# Designing a minibinder for a DUF2716 domain-containing protein

This site on a DUF2716 domain-containing protein from Actinomycetes posed a mixed chemical problem. Formed mostly of loops, it presented tryptophans and phenylalanines alongside acidic side chains and exposed backbone. A 63-residue helical binder had to fit both nonpolar and polar surface.

Target sequence: MTWSPDEVEPPIRVEDVSSAGWIEENVGGFDSGVHALLPAGFEAYVRLLHPSEPSDGRFERWAEVAQRSGRTLHPLARFEDVAGPGDEPPWQGSLPAPVLAALCPVLAAETGTPRQCLFGLWEGWGWSDAGGPMVQLSGRAYTLYEGPIEAALATGDRSAGVFFPQSPNLWWPRDRAWCVATDVDLDSTYIGGSARLAERLAGEPDIEVVPVALNDRLG

Starting binder sequence: DEKLRRLLRRSSGIALRFGRTARAQGFSVDEALRIVRENVDDEIYAFVEPRIRADEAEEERRR

The predicted pose of the binder on its target:
């Protein structure tokens, strides 16, 4: 049996949100670009481009879309800058499962605390329990959870008889070696971490990243 | 349920992703589309339905 939602334990709700203070105190305002999502202080920042899904289960890199359209992919491109008529927009607000599954082992190798990660889920999804204290960042509220890194594969809605995965909107390990942010309205995920993490991500066949600066616009 | 309706009405992309997820988990085309139809407005449904049906046609061609 390959992966299924029943094989991975969901993360556990954490009511003490003080572990998010290092982010809350160190991000910029709503309109401060990448810095609205990620704290300063990392060696490198990358933008992970969510793949296009032109048909069920078929994923394409933005580079492939750009090549087909005869257009140039640059680090601040919007999908519409590279897409032609009929190209399918990437997922917004969540990483598709194959990308998330490729991402977790790379992130785990780049922290001393891979079994102690914090996950923020946007309260506006409506499926998470919104009662109690929340993390506040750039005008959004997140319920906080804790678990091993693979728990990121088990976040999502289950109320309709369908497990509808929703990757964490914000997550980091307890030792703060990296921070990952997927804003609900964006087709990209932003990651801050070591230069080695950025290099490893660029080398993964199922992950497409471009380097960004903290003050670059979100895309 | 109200939670599902709020989720699927957020965008046509999310609604399409839900339909594809349901199909991957064994729901028929008609059942996946019925769930989407019940939870979204006409504009989102008009975006989702032809794409789910095109997925089915492509699956048949790849077989």
């Amino acid at each position: 049996m390959t992966w299924s939602p029943d094989e991975v334990e969901p993360p556990i709700r954490v009511e003490d949100v003080s572990s998010a203070g290092w982010i809350e105190e160190n991000v910029g305002g709503f309109d401060s670009g990448v810095h609205a999502l990620l704290p300063a202080g990392f060696e490198a920042y990358v933008r992970l481009l969510h793949p296009s899904e032109p048909s069920d289960g078929r994923f394409e890199r933005w580079a492939e879309v750009a090549q087909r359209s005869g257009r140039t992919l640059h680090p601040l491109a919007r999908f519409e800058d590279v897409a032609g008529p009929g190209d399918e927009p990437p997922w917004q607000g969540s990483l598709p499962a194959p990308v998330l599954a490729a991402l977790c082992p790379v992130l785990a190798a780049e922290t001393g605390t891979p079994r102690q990660c914090l996950f923020g889920l946007w309260e506006g999804w409506g499926w998470s329990d919104a009662g109690g204290p929340m993390v506040q960042l750039s005008g959004r509220a997140y319920t906080l959870y804790e678990g091993p890194i693979e728990a990121a594969l088990a976040t999502g809605d289950r109320s309709a008889g369908v497990f509808f995965p929703q990757s964490p909107n914000l997550w980091w390990p307890r030792d703060r070696a990296w921070c990952v942010a997927t804003d609900v309205d964006l087709d990209s995920t932003y990651i801050g971490g070591s230069a080695r993490l950025a290099e490893r991500l660029a080398g993964e066949p199922d992950i497409e990243v471009v380097p960004v600066a903290l003050n670059d616009r979100l895309g | 349920d109200e939670k599902l309706r709020r989720l699927l009405r957020r965008s046509s992309g999310i609604a399409l992703r839900f339909g594809r997820t349901a199909r991957a988990q064994g729901f028929s085309v008609d059942e996946a589309l019925r769930i989407v139809r019940e939870n979204v407005d006409d504009e989102i449904y008009a975006f989702v339905e032809p794409r789910i049906r095109a997925d089915e046609a492509e699956e048949e061609r790849r077989r």

All structures were modeled, and every effect on binding is a prediction rather than a measurement.

## Trial 1: K3R and A57E

Binder K3, in helix 1, rested against target G126, while A57, in helix 4, made no lasting contact. Together, K3R and A57E were predicted to be tolerated without gain and were not kept. R3 still met G126 and E57 stayed off the target, which probably explained the lack of change.

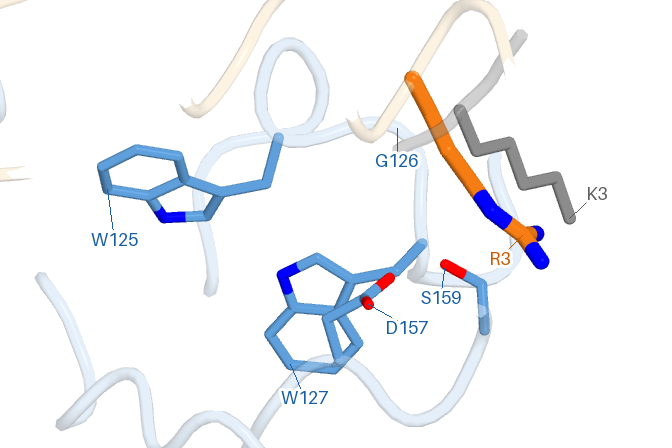
K3R near target W125, G126, W127, D157 and S159, with the old side chain gray, the new one orange and target residues blue. In every panel, a dashed line is a polar contact in that particular model; only those that persist from model to model count as bonds in the text.

## Trial 2: L7R and F27W

L7R replaced a leucine lying against target W125 and F164, and F27W enlarged a loop residue touching target V162. The pair ranked far lower than the starting design, and no reliable binding arrangement emerged. A charge in an aromatic patch or an oversized ring could each have been responsible.

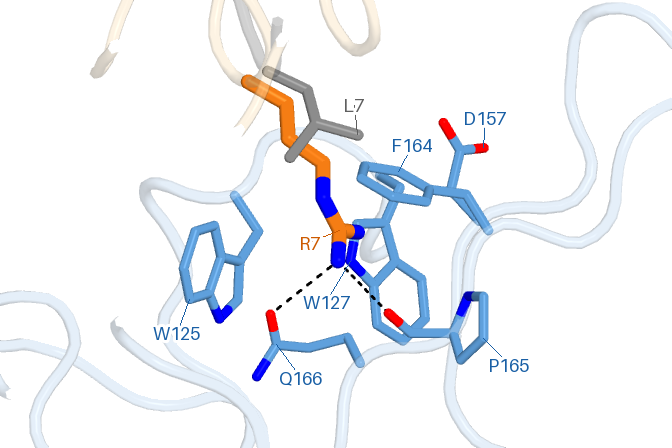
L7R with target W125, W127, D157 and F164.

## Trial 3: K3R

K3R alone changed the lysine beside target G126. The design ranked level with the start, which remained the running best. Arginine also reached target W127, but that extra packing apparently added little.

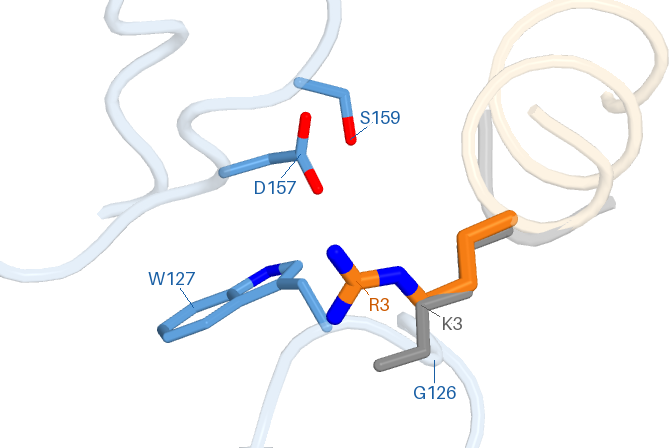
K3R beside target G126, W127, D157 and S159.

## Trial 4: L7I

L7I reshaped the helix 1 side chain that met target W125 and F164. It was predicted to strengthen binding and gave the new running best. Isoleucine retained both aromatic partners and also touched target D157. Since the two residues are equal in size, branching nearer the backbone probably improved the fit.

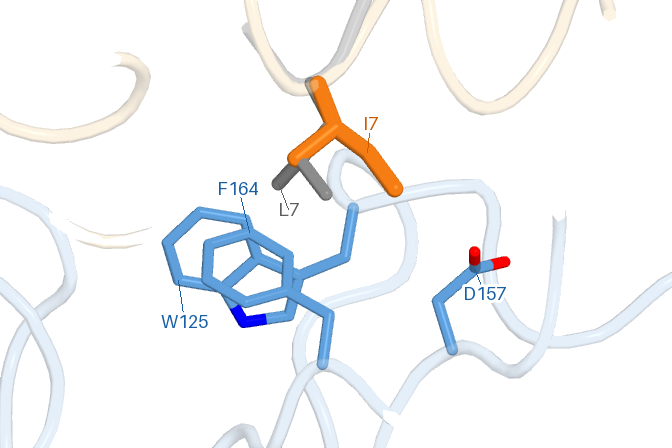
L7I with target W125, D157 and F164.

## Trial 5: T21E and I35F

Binder T21, in helix 2, lay against target F164, and I35, in helix 3, against target A160. Combining T21E and I35F was expected to hurt, so both were dropped. E21 now met target P165 and F35 met target V162, while binder F27 lost contact with target G161. A carboxylate may have suited this nonpolar stretch poorly, or the added ring may have displaced its neighbors.

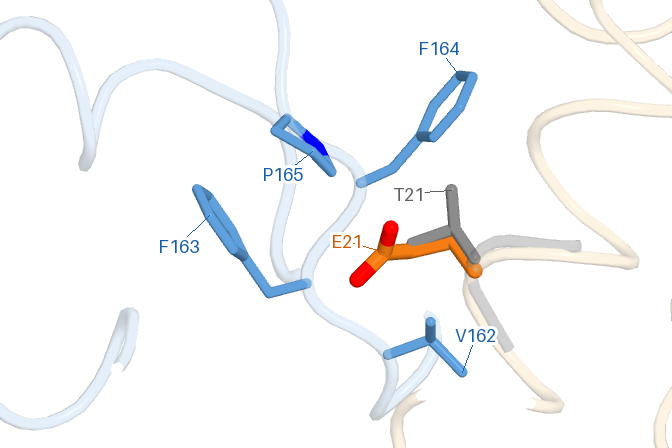
T21E alongside target V162, F163, F164 and P165.

## Trial 6: K3R and F27M

In the running best, K3 formed a salt bridge with target D129, and F27 covered target G161 and V162. K3R with F27M ranked about the same and was not adopted. R3 kept the bridge and hydrogen-bonded to the backbone of target W127, whereas M27 only grazed target A160 and V162. Gains and losses may have canceled.

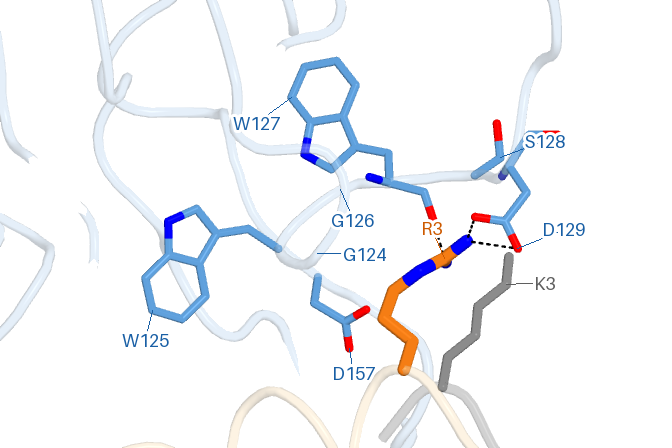
K3R near target G124 through D129 and D157.

## Trial 7: L4Q and R17V

L4Q altered a leucine touching target S159. R17V removed a helix 2 arginine that lay against target W91 and F164 and hydrogen-bonded to target S94 and the P165 backbone. The combination was predicted to be severely damaging, and the binder could not be placed with confidence. Valine lacks arginine's reach and side-chain hydrogen bonds, a plausible cause, although L4Q may have contributed.

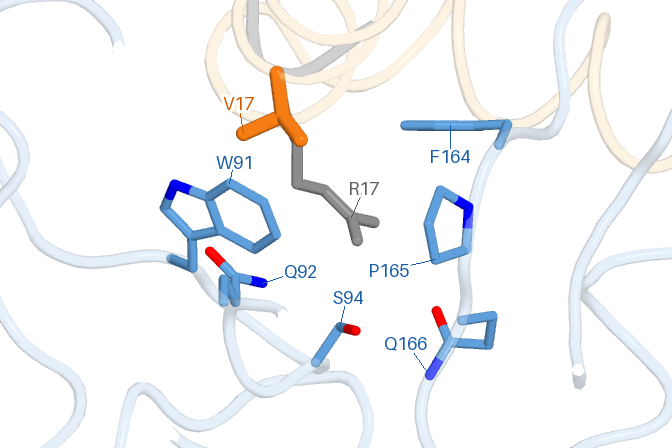
R17V, laid onto the earlier design's pose, with target W91, S94, F164 and P165.

## Trial 8: I7W and L16K

Binder I7 sat against target W125, D157 and F164, while L16 only brushed target E88. I7W and L16K together were predicted to destabilize the complex greatly. The model gave no dependable placement. Crowding by tryptophan seemed the likelier cause, given the close packing at position 7, but neither edit was tried alone.

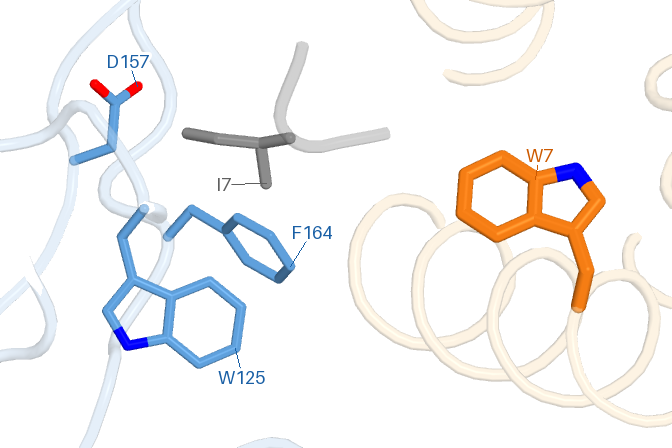
I7W, overlaid on the earlier design's pose, with target W125, D157 and F164.

## Trial 9: Q25F

Q25F replaced a helix 2 glutamine that both leaned on target F163 and hydrogen-bonded to its backbone. This single edit was predicted to weaken binding sharply, and it left the binder's position uncertain. A phenyl ring cannot supply that hydrogen bond, and its bulk may also have fitted poorly.

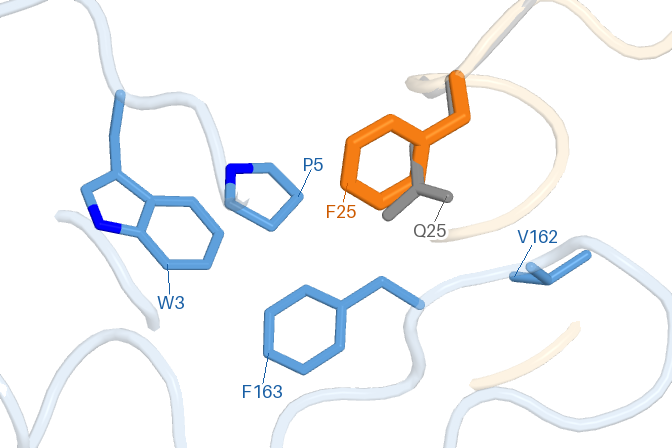
Q25F, superimposed on the earlier design's pose, with target W3, P5, V162 and F163.

## Trial 10: R6K and I7V

R6K changed an arginine skimming target G124 and G126, and I7V trimmed the side chain touching target W125, D157 and F164. The pair was predicted to be tolerated, leaving the running best unchanged. K6 grazed G124, and V7 retained only W125. This hinted that branching close to the backbone, shared by valine and isoleucine, mattered more than reaching D157.

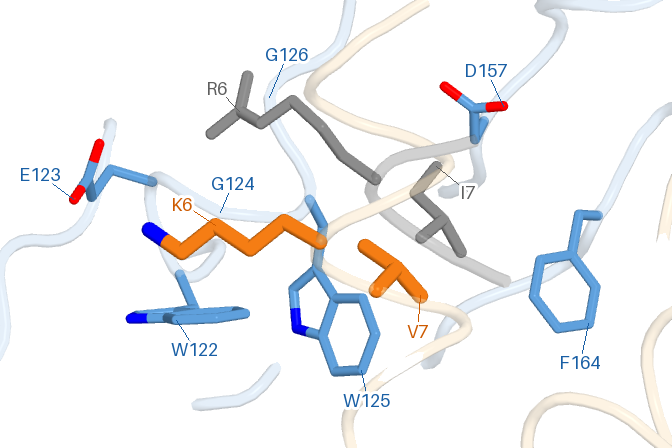
I7V and R6K near target G124, W125, G126, D157 and F164.

## Trial 11: T21I and D55S

Binder T21 touched target F164, and binder D55 hydrogen-bonded to the backbone of target D56 despite their like charges. With T21I and D55S, the design ranked much as before, and neither edit was kept. I21 spread across target W91, F164 and P165, while the new serine made only faint contact with target S55. Broader packing and reduced repulsion may have offset the lost hydrogen bond.

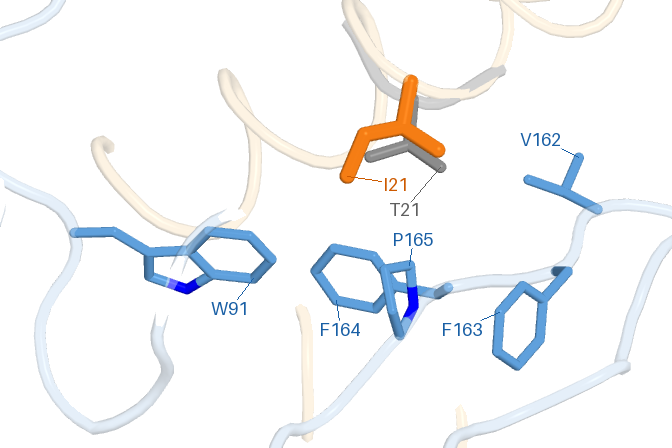
T21I with target W91 and V162 through P165.

## Trial 12: F18Y

F18Y added a hydroxyl to the helix 2 ring seated against target V162 and F164. The variant ranked far lower than the running best. Y18 kept F164 but lost V162, and binder I7 and I14 both came away from F164. The hydroxyl probably could not be accommodated without disturbing this nonpolar cluster.

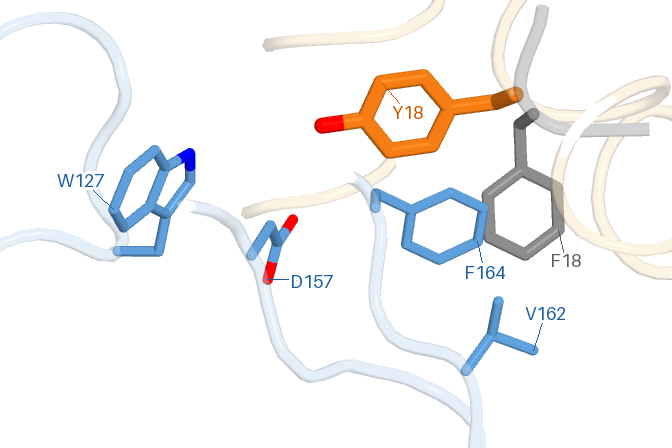
F18Y near target W127, D157, V162 and F164.

## Trial 13: K3R and A24R

Binder K3 paired with target D129, while A24, in helix 2, had no persistent partner. K3R with A24R was predicted to be advantageous, and both joined L7I in the running best. R3 formed a salt bridge with target D157 and a hydrogen bond to the target G126 backbone. R24 took over from binder R20 in pairing with target E53. The earlier neutral K3R trials pointed toward A24R or a joint effect, but A24R was never tested alone.

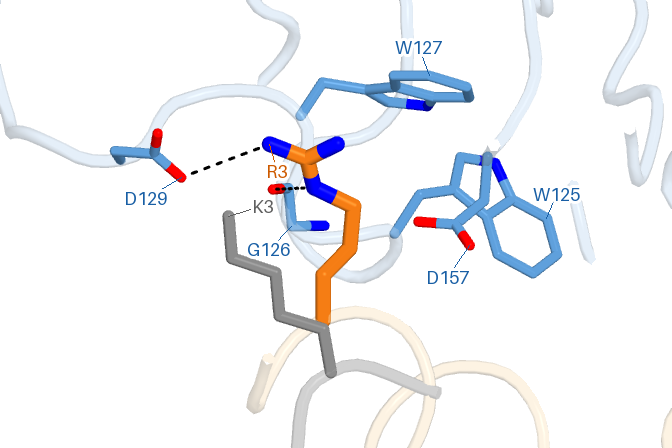
K3R with target W125, G126, W127, D129 and D157.

## Trial 14: S12P and G13R

S12P and G13R changed neighboring helix 2 residues, neither in steady contact with the target. The pair was expected to help and was carried into the running best. R13 settled against target P89, while P12 stayed off the interface. The added packing or a less flexible backbone near the start of the helix could have explained the gain.

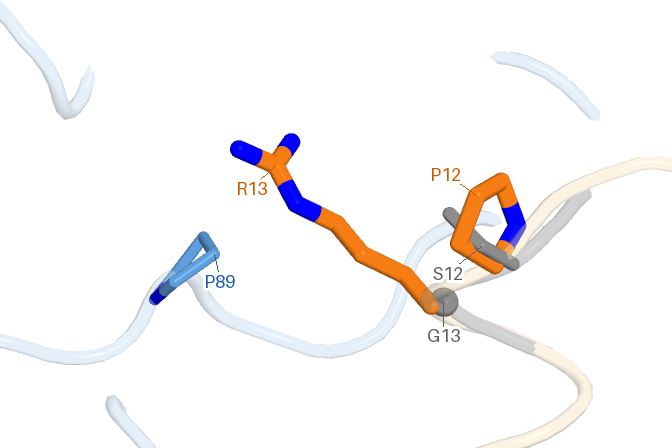
G13R and S12P with target P89.

## Trial 15: I7L and R10K

Binder I7 contacted target W125 and F164, while R10 lay across target W122 and W125 and formed a salt bridge with target D185. I7L with R10K was predicted to weaken binding and was discarded. L7 traded W125 for target W127. K10 gained a hydrogen bond to the target G124 backbone but lost W122 and D185. Leucine had already ranked below isoleucine, so the cost of lysine itself remained uncertain.

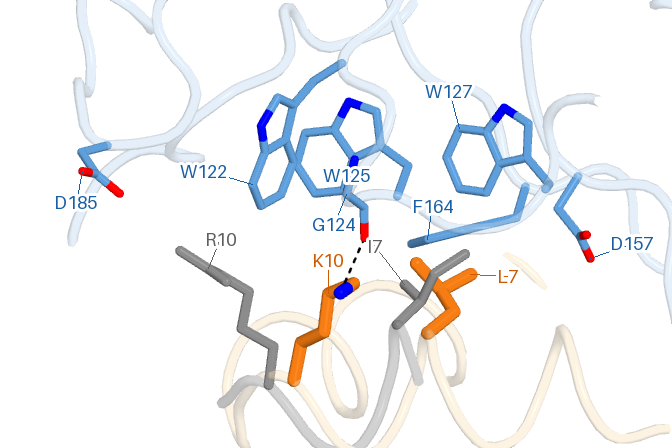
I7L and R10K among target W122, G124, W125, W127, F164 and D185.

## What the predictions favored

The best design came from trial 14 and carried K3R, L7I, S12P, G13R and A24R. It ranked far higher than the start, with a confidently modeled interface.

Final binder sequence: DERLRRILRRSPRIALRFGRTARRQGFSVDEALRIVRENVDDEIYAFVEPRIRADEAEEERRR

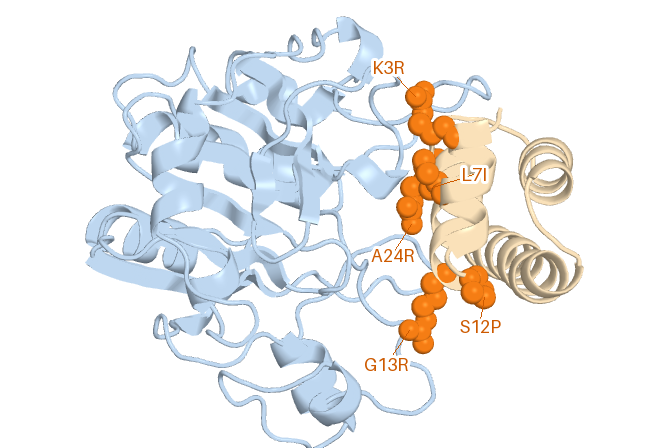
The final complex, with the target pale blue, the binder pale orange and side chains that differ from the start as orange spheres.

The predictions favored a closely fitted nonpolar core, with binder I7, I14, F18, T21 and F27 covering target W125, V162 and F164. Position 7 suited a compact, branched side chain such as isoleucine or valine, and position 18 preferred phenylalanine to tyrosine.

Around that core, the models favored side chains that combined packing with polar bonds: binder Q25 at target F163, R17 at target W91 and the Q92 backbone, and R10 at target W122 and D185. Arginines at binder positions 3, 13 and 24 and proline at 12 were favored only as parts of paired edits, and the R24 salt bridge was not seen in the final model.

The clearest edits to avoid were F18Y and Q25F, each predicted to be very damaging alone. Paired trials also argued, less directly, against charge or bulk at binder position 7, a short side chain at 17 and an acid at 21.